Researcher: What surface does this minibinder cover on its target, an antitoxin Xre-like helix-turn-helix domain-containing protein?

The target sequence is: MNSASTATVLAEAVLNTADLLGLSQTQLATVMGLDLASMNQIEISAVLEPASAHGEAGLLLIRLYQSLSTLTGDDSEWIDYFMNAFNTATDGIPIQQIQTREGLEKVLMVVEALNNR

The starting binder is: MSSAEEIYRELKEIIAEYRDAVIAGAPEEELERIIERFRRVAEEYIGIAPPEDREEVREILGELPKDPFLVAVLMIAVAQMAERFIEALRRQ

The two are predicted to dock like this:
Amino acid sequence: MNSASTATVLAEAVLNTADLLGLSQTQLATVMGLDLASMNQIEISAVLEPASAHGEAGLLLIRLYQSLSTLTGDDSEWIDYFMNAFNTATDGIPIQQIQTREGLEKVLMVVEALNNR
Amino acid sequence: MSSAEEIYRELKEIIAEYRDAVIAGAPEEELERIIERFRRVAEEYIGIAPPEDREEVREILGELPKDPFLVAVLMIAVAQMAERFIEALRRQ
Repeated sequence: MNSASTATVLAEAVLNTADLLGLSQTQLATVMGLDLASMNQIEISAVLEPASAHGEAGLLLIRLYQSLSTLTGDDSEWIDYFMNAFNTATDGIPIQQIQTREGLEKVLMVVEALNNR
Repeated sequence: MSSAEEIYRELKEIIAEYRDAVIAGAPEEELERIIERFRRVAEEYIGIAPPEDREEVREILGELPKDPFLVAVLMIAVAQMAERFIEALRRQ
């Protein structure tokens, strides 16, 4: 029962993170670089290979949530505000920005920099 | 209840009030009143804080950003300092 694979642990963490960040399935698929059918298959199988491009995106998304949780004291309303409002530090709306790899890395870098003040 | 615990509780109330006001689209004047309450409570924390916390809080109060989310991040940072200080006082 406790011998979960790394791929299974990652899949569960990514899905939970998407829920905590308020991402729709379509948004999560875009962040992951996947079509909806592939994203749906990951949700069903609960397997996401860490060394894949999709796994790398998932790890970045998890880091983003972890950094936001620290910044906001895990306040879900502040997290929702951050994701959905224009943010002057990221120069955009984070939920839209993270839908490209470049935007995801930018938003993450800003949030991590804010944590390192 | 200790002074640190009272300050921490007040900071949590201010953060929640600021959040609700920002989300509701409250006018700038209302946001500024909440920020001024934050400044007063943060100054109270400076009065009891360890030296490194005092320096950091003074820096925060010296130039608060205009972006409401960034203001909230700084308010939360001060509350987290107070929380850690309380935990340190309780451990021994």

Modeller: A mostly helical patch, with aromatic W78, Y81 and F82, aliphatic L71 and L114, and acidic D75 and E77. The binder covers it with helices 1 and 4 and a loop. All structures and outcomes here are computed predictions, untested by experiment.

Researcher: Does the binder substitution A72->Y improve binding?

Modeller: No, predicted binding stays about the same. On helix 4, tyrosine rests against target W78 just as alanine does. Elsewhere, contacts are traded: binder I23 gains W78, for instance, while Y18 loses it. Alanine stays.

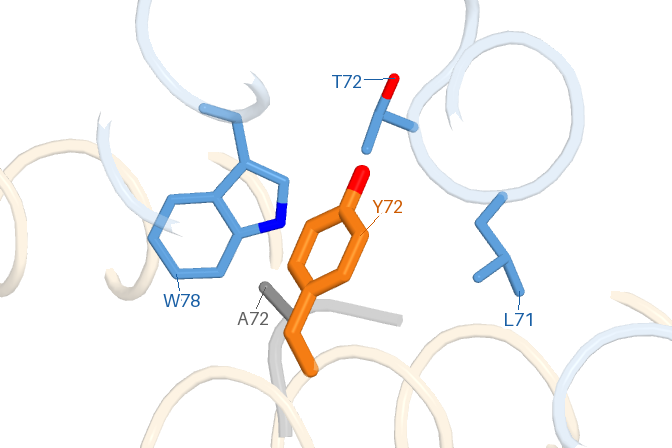
A72->Y near target L71, T72 and W78, with the old side chain gray, the new one orange and target residues blue. These views use one predicted model apiece and draw its polar contacts as dashes; the text goes by what most predictions agree on, which may be fewer bonds.

Researcher: Is I23->R harmful or helpful to the complex?

Modeller: Harmful, by prediction. This helix 1 isoleucine only grazes target E77 and Y81. Arginine could in principle pair with that glutamate, but the variant cannot be placed reliably, so the cause is unclear. Isoleucine remains.

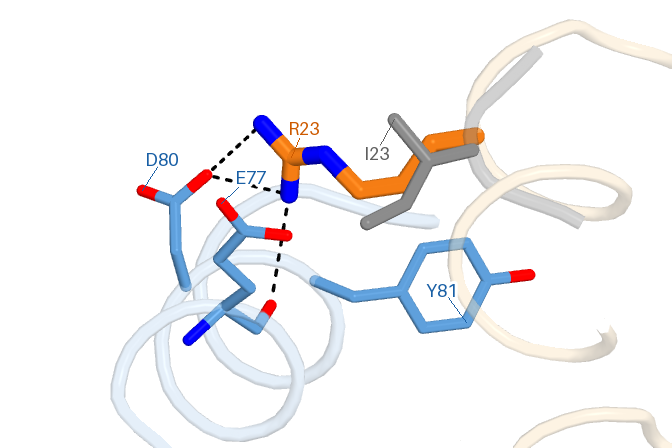
I23->R with target E77, D80 and Y81.

Researcher: Consider L70->E. Does it raise, lower or preserve binding?

Modeller: It raises predicted binding and enters the working design. Both side chains lie against target L114 from helix 4, and binder D67 loses its hydrogen bonds to target T88, so contacts don't explain the gain. Perhaps the site is partly exposed and suits a charged tip.

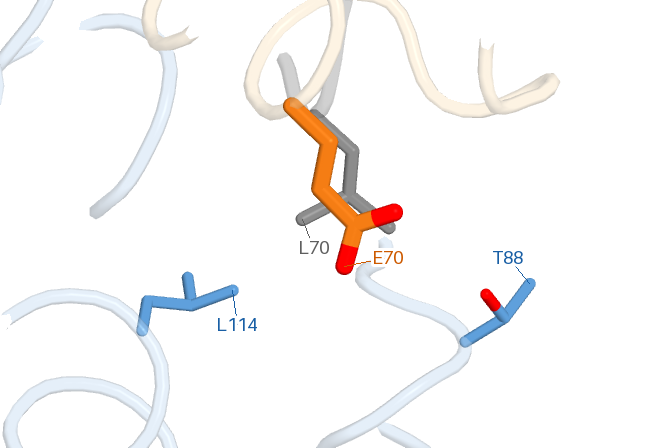
L70->E with target T88 and L114.

Researcher: Does the R19->M + D20->N variant hold on as well as before?

Modeller: No, it is predicted to hold far less well, and is dropped. In helix 1, R19 starts out with salt bridges to target D75 and E77, while D20 sits near E77's like charge. The variant has no dependable placement. Losing the positive charge is a plausible cause, though the substitutions aren't separated.

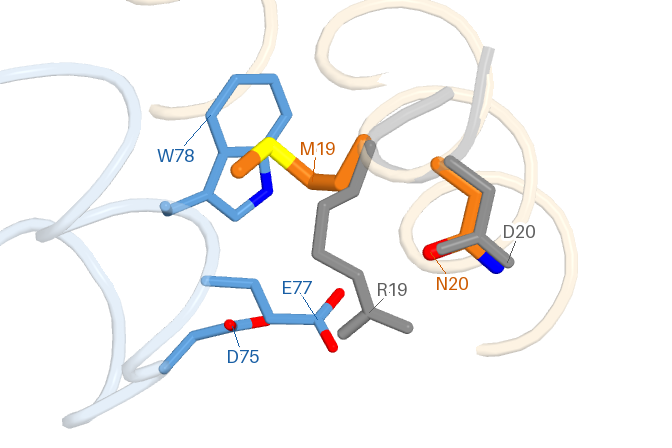
R19->M + D20->N laid onto the earlier design's pose, with target D75, E77 and W78.

Researcher: Does E70->M give stronger binding than the working design?

Modeller: No, modelled binding weakens, so glutamate stays. Methionine keeps the contact with target L114, which suggests that glutamate offers something beyond packing, possibly its charge.

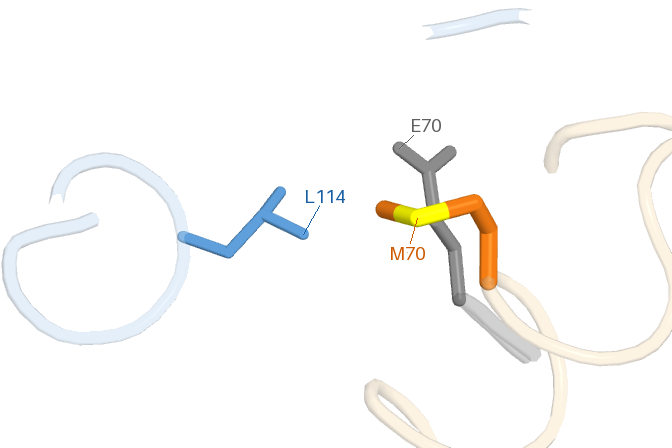
E70->M with target L114.

Researcher: Does I15->Y + V73->I make the binder bind better?

Modeller: No, predicted binding is far worse, and neither is kept. Where I15 on helix 1 merely brushes target W78, tyrosine presses against it and hydrogen bonds to it and D75. Position 73 on helix 4 meets target L71 either way. However, binder Y18, R19 and F69 lose packing against W78, E77 and Y81 respectively. Added bulk at either site may unseat these contacts.

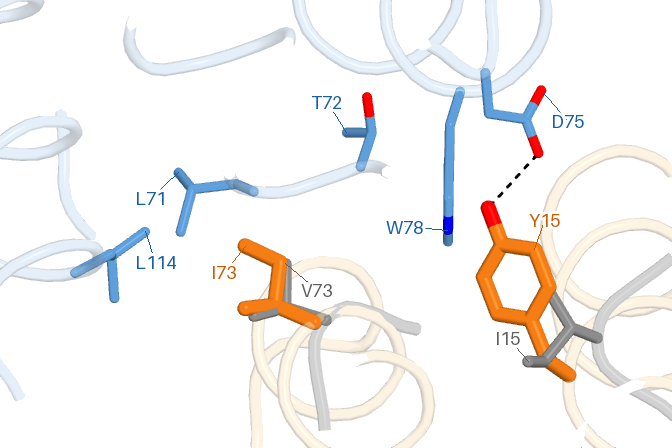
I15->Y + V73->I with target L71, T72, D75, W78 and L114.

Researcher: Is I76->M harmful or helpful?

Modeller: Very harmful in the prediction, so isoleucine stays. Both residues touch target T72 from helix 4, but binder R19 stops packing against target E77. That seems little for so large a drop; the site may prefer isoleucine's compact, branched shape to a long, flexible chain.

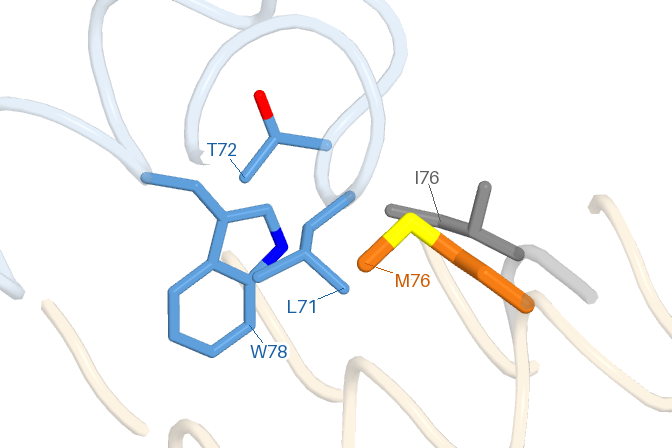
I76->M with target L71, T72 and W78.

Researcher: Take V22->L. Does it raise, lower or preserve binding?

Modeller: It raises computed binding and is carried forward. Like valine, leucine sits against target W78 and Y81 from helix 1, and its extra carbon may fit those rings more snugly. Binder I15 now also settles against W78, and D67 regains its hydrogen bonds to target T88.

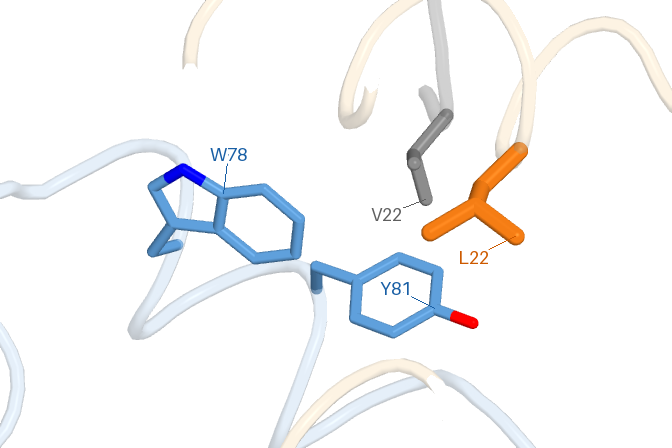
V22->L with target W78 and Y81.

Researcher: With I23->E + E70->W, does the binder still hold on as well?

Modeller: No, its predicted hold is far weaker, and both are discarded. Position 23 skims target Y81 before and after. Tryptophan at 70 reaches target L71 as well as L114, while binder F69 loses L114. The large ring may crowd F69, but this round cannot apportion blame.

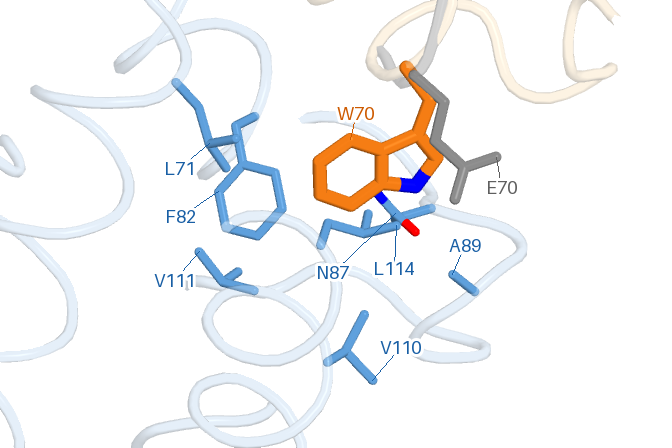
E70->W with nearby target residues, including L71, F82 and L114.

Researcher: Does K66->E bring stronger binding?

Modeller: No, predicted binding weakens, and lysine stays. Neither residue at this loop position makes a lasting target contact, so the contacts offer no explanation.

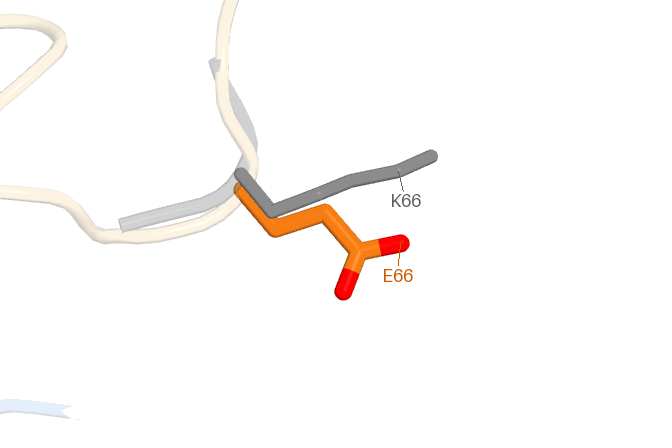
K66->E, with no target residue close enough to draw.

Researcher: Does I76->T improve binding?

Modeller: No, it is expected to bind worse. In the working design, I76 touches target T72 and W78; threonine keeps only T72. Binder F69 also loses target Y81, although the I15 backbone gains a hydrogen bond to W78. Threonine is branched too, but probably too small and polar, and isoleucine is retained.

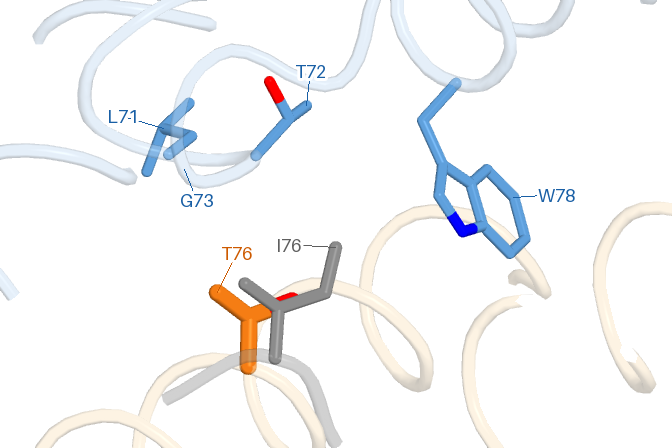
I76->T with target L71, T72, G73 and W78.

Researcher: Does F69->W harm or help the complex?

Modeller: It harms the modelled complex greatly. From helix 4, F69 nestles among target L68, T72, Y81, F82 and L114. With tryptophan, no trustworthy arrangement emerges, perhaps because this hollow cannot accept a double ring. Phenylalanine stays.

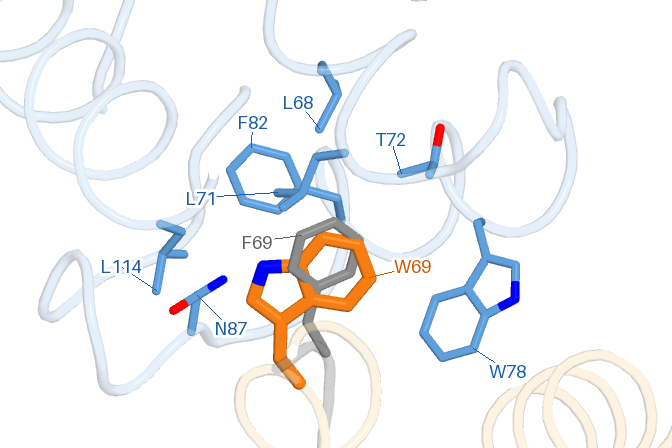
F69->W among target residues including L68, T72, W78, F82 and L114.

Researcher: Consider E63->R. Is binding raised, lowered or preserved?

Modeller: Roughly preserved, according to the prediction. Neither side chain steadily engages the target from this loop position, consistent with a tolerated charge reversal. The working design keeps glutamate.

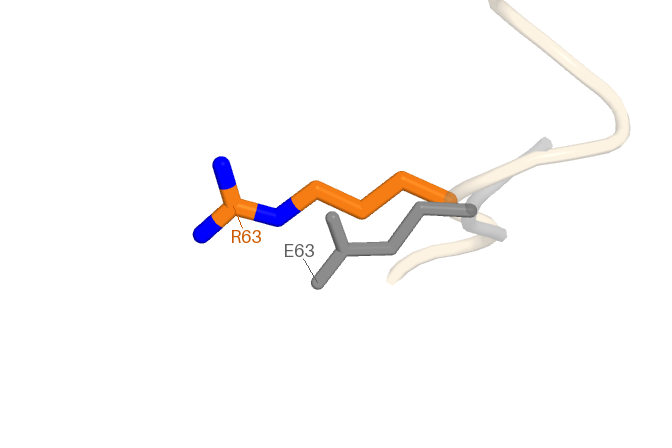
E63->R, with no target residue near enough to show.

Researcher: Does the E70->L variant hold on as well as the working design?

Modeller: No, it is predicted to hold far less well. Glutamate lies against target L114, whereas restoring leucine leaves the binder's placement uncertain. This agrees with the earlier rounds in suggesting a preference for a polar or acidic residue, and E70 remains.

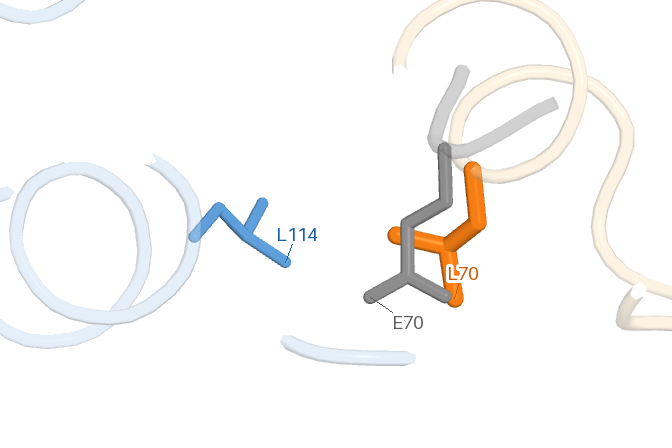
E70->L with target L114.

Researcher: Does D20->E + M81->I strengthen binding?

Modeller: Yes, stronger binding is predicted, and both join the working design. Neither position 20 on helix 1 nor 81 on helix 4 touches the target consistently, before or after. The effect may be indirect, since glutamate generally favors helices more than aspartate and isoleucine could alter internal packing, but neither can be credited alone.

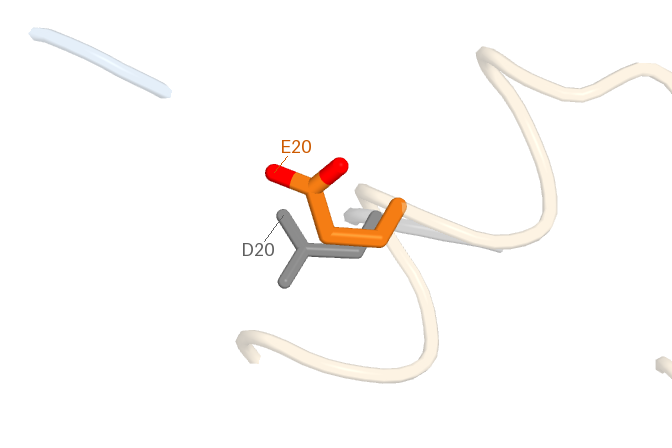
D20->E, with no target residue within drawing range.

Researcher: Is Y18->Q + V73->M harmful or helpful?

Modeller: Strongly harmful to predicted binding, so neither is adopted. On helix 1, glutamine still meets target W78, though without tyrosine's ring. Methionine at 73 extends beyond target L71 to T72 and W78, and binder E70 gains a salt bridge with target R117. Yet binder F69 loses L68 and T72, and D67 loses its hydrogen bond to the T88 backbone. Those losses may outweigh the gains, with either substitution responsible.

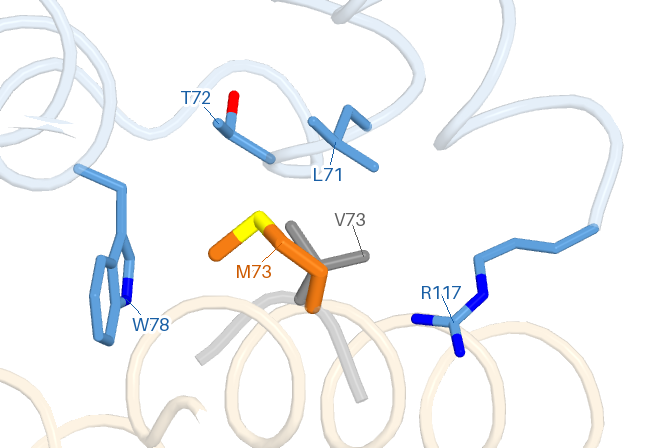
V73->M with target L71, T72, W78 and R117.

Researcher: Which design comes out best overall?

Modeller: The one carrying D20->E + V22->L + L70->E + M81->I. It is predicted to bind far better than the start, with a confidently modelled interface.

Its sequence is: MSSAEEIYRELKEIIAEYREALIAGAPEEELERIIERFRRVAEEYIGIAPPEDREEVREILGELPKDPFEVAVLMIAVAQIAERFIEALRRQ

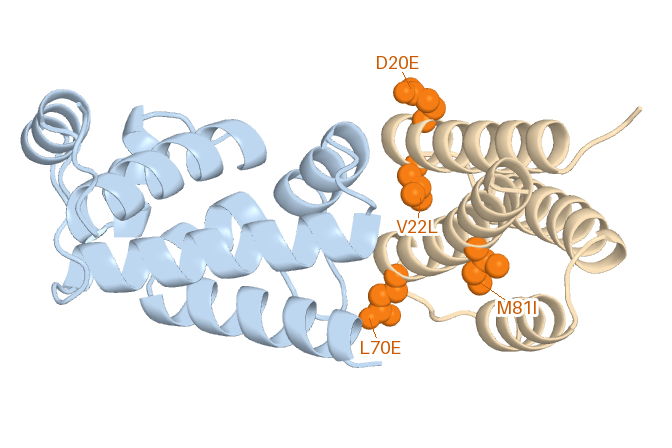
The whole final complex, with the target pale blue, the binder pale orange and side chains that differ from the start as orange spheres.

Researcher: So what does this target want from a binder?

Modeller: The predictions favor closely fitted, largely hydrophobic packing around target W78, supplied by binder I15, Y18, L22, F69, A72 and I76. They favor phenylalanine at 69 for the neighboring hollow, leucine over valine at 22, and isoleucine at 76, with I23 against target Y81 and V73 against target L71.

Around that core they favor polar residues: arginine at 19 to pair with target E77, aspartate at 67 to hydrogen bond with T88, and glutamate at 70 beside L114. Binder K66 and the E20 and I81 pair are also preferred, without steady contacts to explain why.

They argue against tryptophan at 69, hydrophobic residues at 70, methionine or threonine at 76, and arginine at 23. Removing R19 or enlarging V73 is suspect too, though only from paired substitutions. New contacts appear to be a poor trade when they cost F69 its packing.